The target is a putative pterin-4-alpha-carbinolamine dehydratase.

Target sequence: MMRLSETEITEELKKIEGWAIKDNKLHKEFQFDSFNQAFGFMTRAAMEIEKMNHHPEWFNVYNRITVDLTTHDAGGITNNDINLARILNSLV

Starting minibinder: EFSFDFAKFFGMRFFIDKFKKKMTLEEFKKLMKELLEIIKEVAEEVGASKSLYYKLKRSFRTALEYNYYKNNGLLDS

Modelled complex:
Amino acid sequence: MMRLSETEITEELKKIEGWAIKDNKLHKEFQFDSFNQAFGFMTRAAMEIEKMNHHPEWFNVYNRITVDLTTHDAGGITNNDINLARILNSLV
Amino acid sequence: EFSFDFAKFFGMRFFIDKFKKKMTLEEFKKLMKELLEIIKEVAEEVGASKSLYYKLKRSFRTALEYNYYKNNGLLDS
Repeated sequence: MMRLSETEITEELKKIEGWAIKDNKLHKEFQFDSFNQAFGFMTRAAMEIEKMNHHPEWFNVYNRITVDLTTHDAGGITNNDINLARILNSLV
Repeated sequence: EFSFDFAKFFGMRFFIDKFKKKMTLEEFKKLMKELLEIIKEVAEEVGASKSLYYKLKRSFRTALEYNYYKNNGLLDS
């Protein structure tokens, strides 16, 4: 468990499309055509999240899902946050 | 408003603007069938363990049914 530097985060952000820093966390909003499509995404994501045991802060309003990632024990963003962001992008 | 931690323990959190509109019990049952089928299809697609599949299915069904019945005055508590 090791907090990434700002330089490391900047380099990783180039590789994970659509993610940005907001309030010292990785942030992305996913939008789908319908609730059913958003639900399918959340179901896939929930299964991956359980496998890696690293949980996002997220919520859903109809067809939109807002995700914020941080590692509380490290006091910042870690490789676990970057890895989860990459996984979530792959499920779209 | 629930975070993912609450959804993990009590079912998946969601806000569904369409549920704010009055939904008949029949419409709700049809939606429930569709959503449970999505869970089944995803579990097969990703090769989820039986334990994970049943955990998510039970949590989601329980949470959604409770919220629907509670918000429509169909629960005694």

All structures and binding outcomes here are computed, and none has been measured.

Changing the binder with Phe4Tyr, Arg13Lys and Ala48Glu makes predicted binding weaker. In the parent, the starting design, Phe4 rests against target His55 and Trp58, Arg13 against target Phe59, and Ala48 against target Met47. The variant has no reliable pose. A charge beside the nonpolar methionine could be costly, but the changes cannot be separated, and all are dropped.

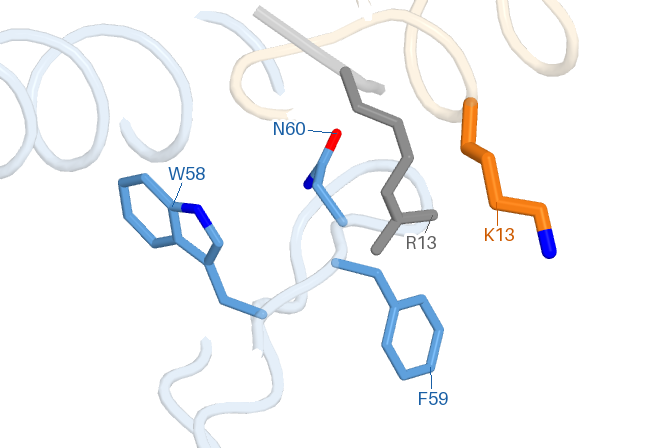
Arg13Lys overlaid on the parent's pose near target Trp58, Phe59 and Asn60, with the old side chain gray, the new one orange and target residues blue. Dashes in these pictures mark polar contacts in a single prediction; the text counts only contacts that most of the models share.

The variant with Lys8Val, Glu34His, Ile39Trp and Glu45Gln is disfavored by the calculation. It cannot be placed confidently, and the parent stays. Binder Lys8 and Glu34 make little contact, whereas Ile39 sits on target Phe39 and Thr43, where tryptophan may be too bulky. Glutamine also lacks the charge that pairs binder Glu45 with target Arg44.

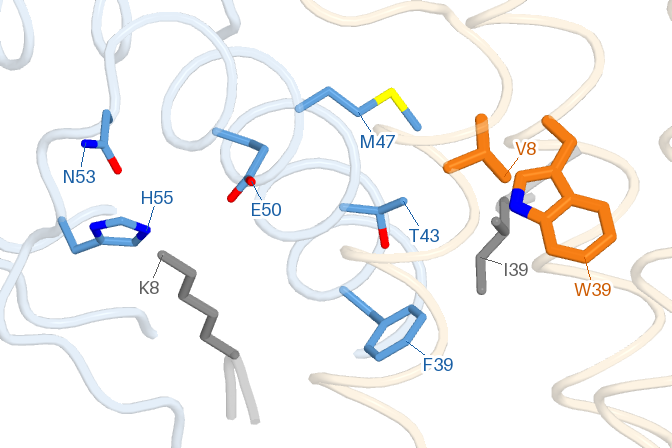
Ile39Trp and Lys8Val, with target Phe39, Thr43, Met47, Glu50 and His55.

Arg13Lys, Ile39Val and Leu52Phe together are inferior by the score. The pose is again uncertain, and the variant is discarded. The first two changes shorten side chains that touch the target, while the third puts a rigid ring where binder Leu52 fits against target Met47 and Glu50. Any of them could be responsible.

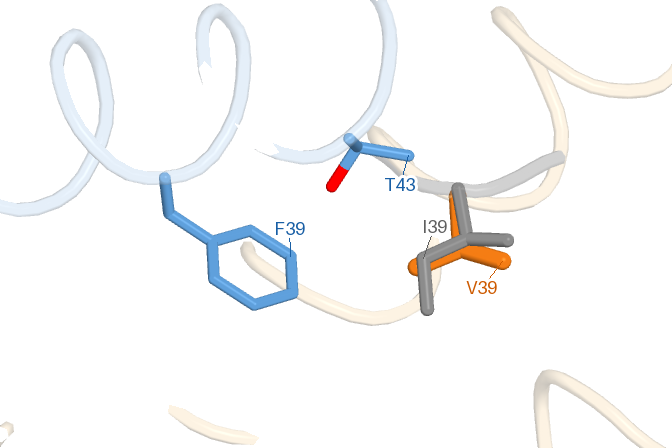
Ile39Val beside target Phe39 and Thr43.

With Lys20Pro alone, predicted binding is stronger. The loop lysine has no lasting contact, but the proline lies against target Tyr62. Proline stiffens a loop and packs well on aromatic rings, which may explain the gain. Binder Phe15 also picks up target Phe59, and binder Phe60 reaches target Thr43 and Ala46, although binder Phe14 leaves target Phe35. This variant becomes the parent.

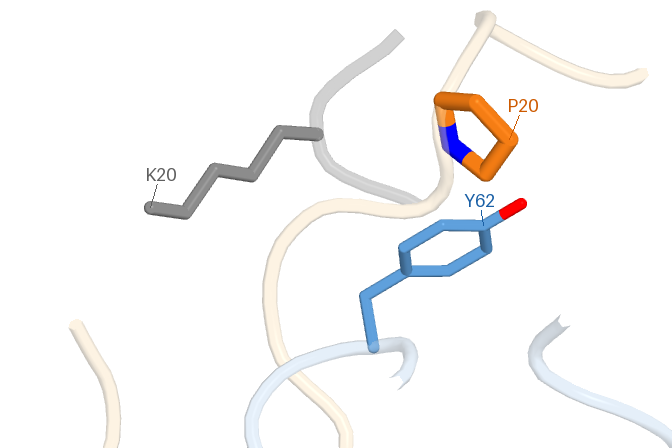
Lys20Pro beside target Tyr62, with the old binder overlaid on the new pose.

The pair Phe15Trp and Leu64Thr is disfavored by the calculation. Binder Phe15 packs against target Phe59, but the larger tryptophan only grazes target Asn60 and Val61. In the binder's third helix, the smaller, polar threonine gives up the contact of Leu64 with target Phe39. Binder Phe60 also loses target Thr43 and Ala46, while binder Val46 gains target Met47. Poorer nonpolar packing is a plausible cause, and neither change is kept.

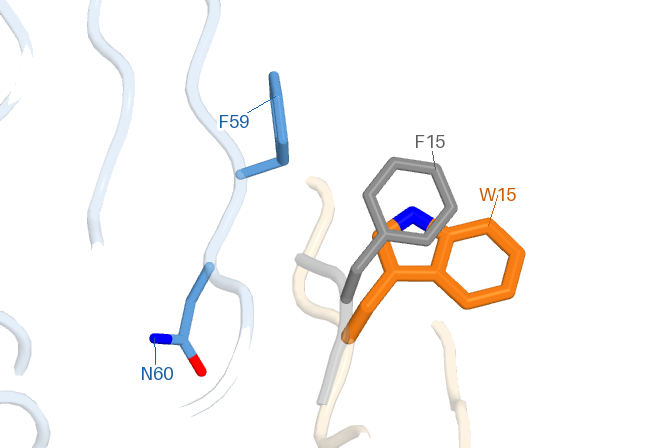
Phe15Trp near target Phe59 and Asn60.

Ile39Val with Val42Ile is superior by the score. Both lie in the binder's second helix. Val39 keeps the contacts with target Phe39 and Thr43, and the longer Ile42 adds target Gly40 to Thr43, Arg44 and Met47. Glycine leaves a hollow on a helix surface that the extra carbon may fill, though neither change is tested alone. Binder Phe60 slips off target Ala46. Both changes carry forward, so valine at 39 is acceptable in this setting.

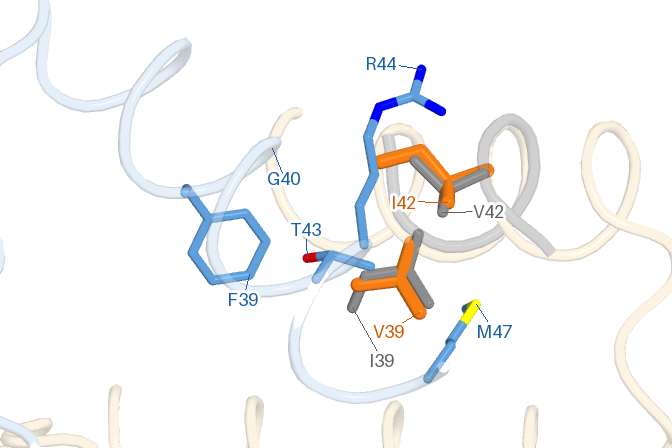
Val42Ile and Ile39Val against target Phe39, Gly40, Thr43, Arg44 and Met47.

Predicted binding is much weaker with Gly11Gln, Phe14Ile, Ile42Tyr and Phe60Gln. No dependable pose emerges, and the parent is retained. Binder loop residues 11 and 14 have little contact to lose. Tyrosine, however, may not fit where Ile42 nestles against the target helix, and glutamine replaces the ring of binder Phe60 on target Phe39 and Thr43 with a polar group.

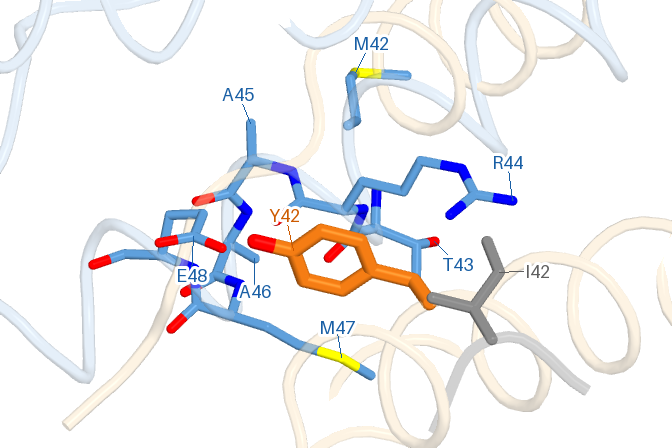
Ile42Tyr overlaid on the parent's pose, beside target Thr43, Arg44, Met47 and their neighbors.

Asp17Glu leaves predicted binding about the same. In the binder's strand, the longer side chain reaches target Val61, where aspartate has no steady contact. Binder Phe19 meanwhile loses target Phe35, so the effects may cancel. The parent keeps Asp17.

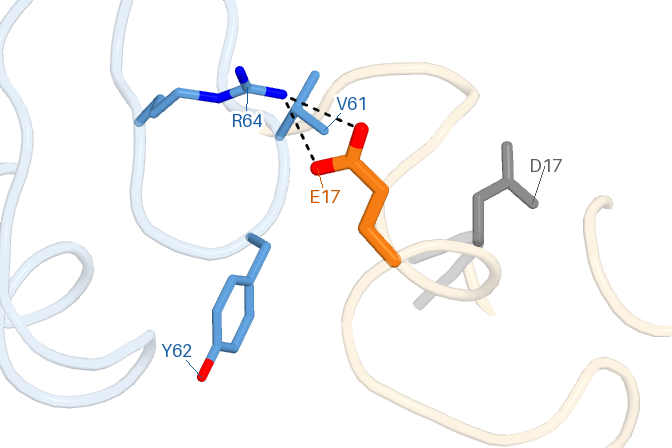
Asp17Glu near target Val61, Tyr62 and Arg64, with the old binder overlaid on the new pose.

The calculation is essentially indifferent to Glu1Asp with Phe14Leu. Binder position 1 stays clear of the target. Leu14 settles on target Met42, a suitable nonpolar partner, whereas Phe14 only brushes target Asn60. Binder Phe19 again leaves target Phe35, and the variant is not adopted.

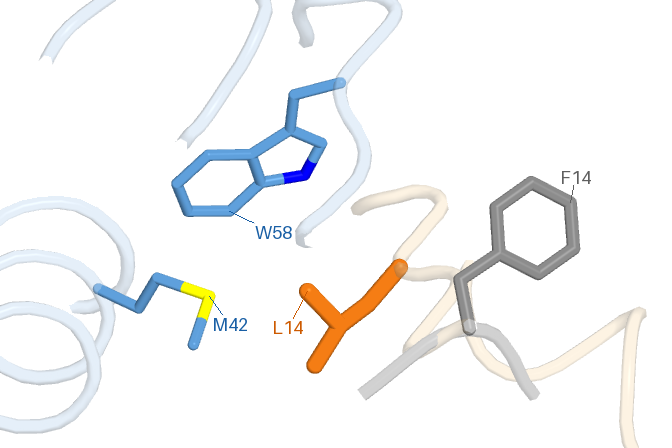
Phe14Leu near target Met42 and Trp58, with the old binder overlaid on the new pose.

Leu31Met, Leu35Gln, Val39Ala and Glu45Ala, all in the binder's second helix, are strongly disfavored by the calculation. The variant lacks a credible pose and is dropped. Leu31 is peripheral, but Leu35 covers target Phe35 and Phe39, and Val39 covers target Phe39 and Thr43. Making one polar and shrinking the other probably undermines this hydrophobic patch, while Ala45 cannot form the salt bridge to target Arg44.

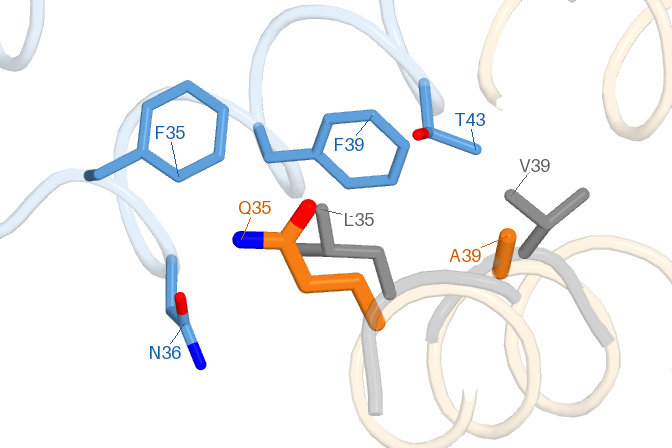
Leu35Gln and Val39Ala overlaid on the parent's pose, near target Phe35, Asn36, Phe39 and Thr43.

A variant carrying Leu35Ile and Leu52Gln is far inferior by the score. Its placement is unresolved, so the parent stands. Isoleucine branches closer to the backbone than leucine and may fit target Phe35 and Phe39 less well. Glutamine brings a polar amide to where binder Leu52 meets target Met47 and Glu50. Either shape or polarity could be at fault.

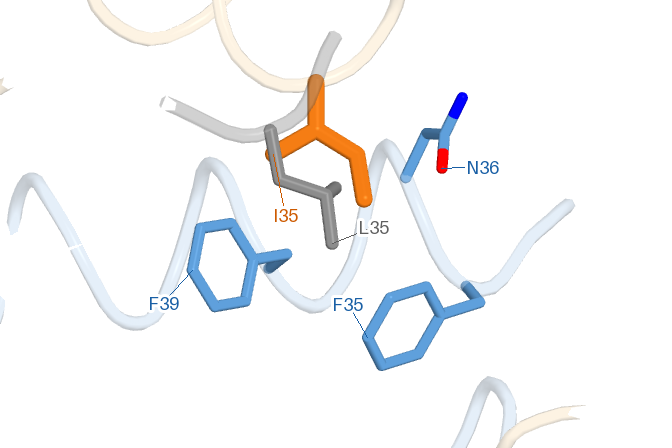
Leu35Ile beside target Phe35, Asn36 and Phe39.

Glu1Ala, Phe4Leu and Phe15Leu produce no appreciable change in predicted binding. Binder positions 1 and 4 have no stable target contact in either this parent or the variant. Leu15 packs on target Phe59, while Phe15 now only skims target Asn60 and Tyr62. The added contact brings no evident benefit, and the changes are set aside.

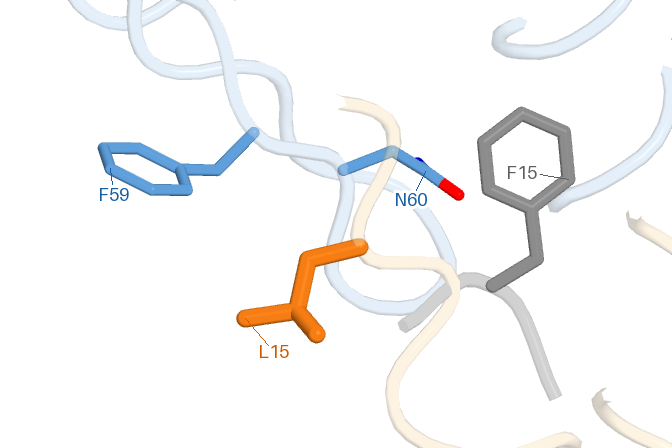
Phe15Leu near target Phe59 and Asn60, with the old binder overlaid on the new pose.

The combination of Glu1Ser, Phe15Met and Leu56Val is favored by the calculation. Binder Ser1 remains off the target, Met15 just grazes target Asn60, and Val56 keeps the leucine's contacts with target Ala46 and Met47. Elsewhere, binder Leu52 gains target Lys51 and binder Phe60 regains target Ala46, while binder Phe19 loses target Phe35. The smaller valine may let the third helix sit closer, although its effect is not isolated. This is the new parent.

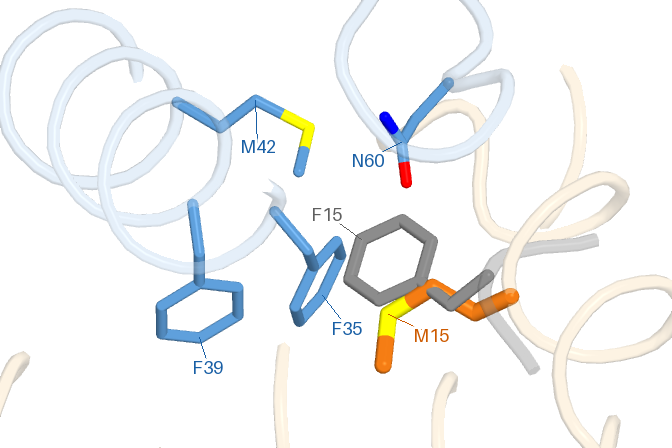
Phe15Met with target Phe35, Phe39, Met42 and Asn60.

Phe9Leu with Lys55Arg is level with the parent by the score. Binder position 9 loses only a faint touch on target Glu50 and His55. Arg55 preserves the salt bridge to target Glu50, though not the lysine's packing, suggesting that either positive residue serves. Binder Phe14 and Ile38 lose target Asn60 and Asn36, respectively. The parent is unchanged.

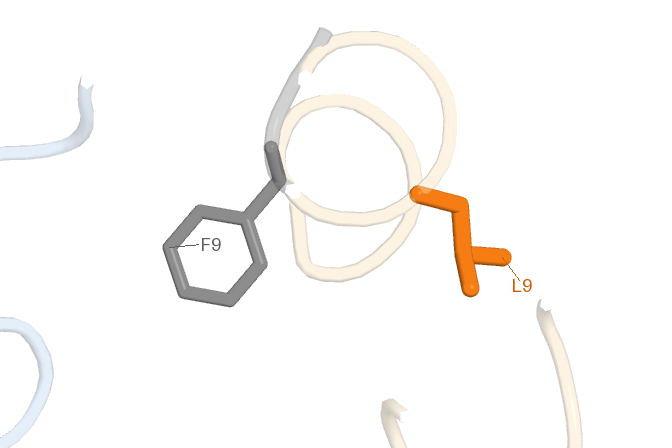
Phe9Leu, with the old binder overlaid on the new pose and no target residue near enough to draw.

Ser3Asn, Arg13Pro, Phe14Met and Lys18Pro give stronger predicted binding. Binder position 3 stays out of contact, but the loops rearrange. Pro13 packs against target Trp58, where Arg13 only brushed target Asn60. Met14 trades Asn60 for target Glu57 and Phe59 and forms a backbone-to-backbone hydrogen bond with Trp58. Pro18 lies on target Phe35, whereas Lys18 lay on Tyr62. Binder Ile38 loses target Asn36. The prolines may hold this stretch in a shape that suits the target strand, and the whole set is kept.

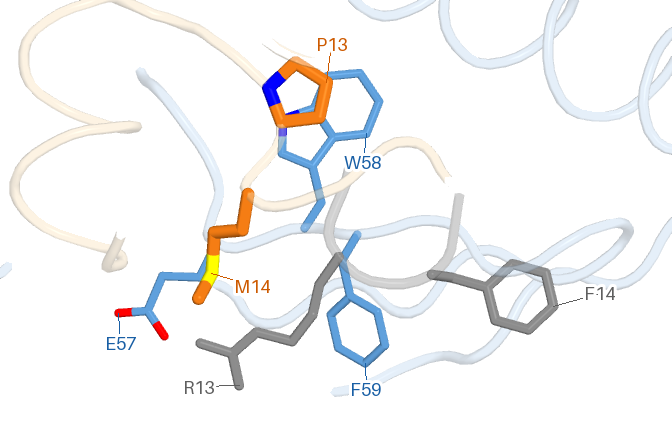
Phe14Met and Arg13Pro along target Glu57, Trp58 and Phe59, with the old binder overlaid on the new pose.

The calculation favors Phe4Tyr, Asp17Glu and Phe19Ser together. Binder position 4 is off the target before and after, and position 19 only brushes target Tyr62. Glu17 keeps the backbone hydrogen bonds that Asp17 makes in this parent with target Asn60 and Tyr62, and adds packing on Tyr62. Binder Lys8 and Met12 gain hydrogen bonds involving the backbone with target His55 and Trp58, respectively, and binder Pro20 packs on Tyr62. Since Asp17Glu alone was neutral earlier, the gain probably depends on the remodelled loop or the accompanying changes. All three carry forward.

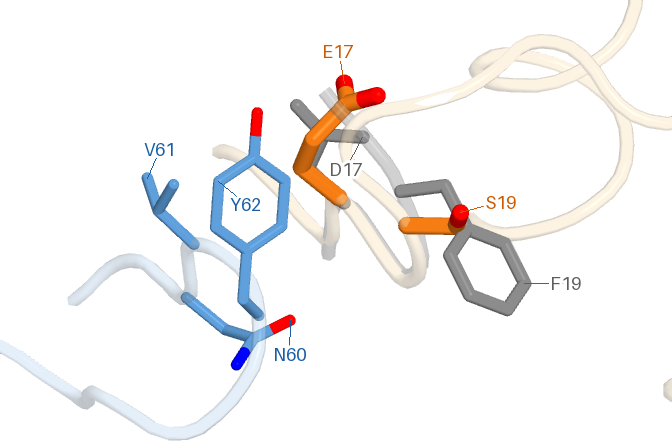
Asp17Glu and Phe19Ser near target Asn60, Val61 and Tyr62.

With Glu34Asp and Ile38Leu, predicted binding hardly moves. The shorter Asp34 loses a marginal contact with target Asn36. Leu38 only skims target Asn36, Phe39 and Gly40, whereas Ile38 packs against the first two, and binder Lys8 loses its hydrogen bond to target His55. The contacts do not explain why these losses cost so little. The parent is retained.

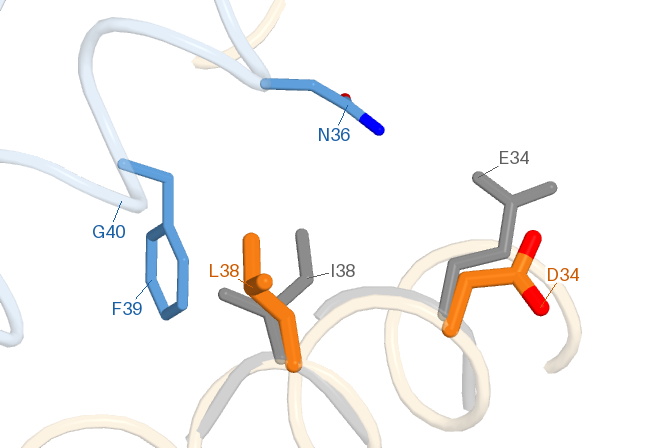
Ile38Leu and Glu34Asp beside target Asn36, Phe39 and Gly40.

The best design is the variant that introduced Phe4Tyr, Asp17Glu and Phe19Ser. It has a confidently modelled interface and far stronger predicted binding than the start.

Final sequence: SFNYDFAKFFGMPMMIEPSPKKMTLEEFKKLMKELLEIVKEIAEEVGASKSLYYKVKRSFRTALEYNYYKNNGLLDS

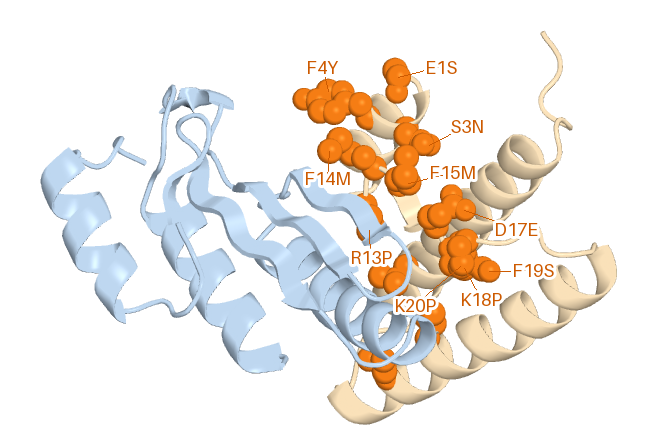
The final complex, with the target pale blue, the binder pale orange and side chains that differ from the start as orange spheres.

The predictions favor a binder that covers the target's helical face, from Phe35 to Met47, with closely fitted nonpolar side chains. Binder Leu35, Ile38, Val39 and Ile42 supply these from one helix, and Leu52, Val56, Phe60 and Leu64 from the next. Most are medium-sized and aliphatic, with the ring of Phe60 spanning target Phe39, Met42, Thr43 and Ala46. At the edges, the favored designs keep a negative charge at binder 45 for target Arg44 and a positive one at 55 for target Glu50.

Along target Trp58 to Tyr62, the predictions favor backbone pairing through binder Met14, Met15 and Glu17, with prolines at 13, 18 and 20 resting on target Trp58, Phe35 and Tyr62. Binder positions 1, 3 and 4 stay off the target and appear tolerant. The changes to avoid, each seen only alongside others, are large aromatics at binder 39, 42 or 52, tryptophan at 15, polar residues at 35, 48, 52, 60 or 64, and loss of the charge at 45.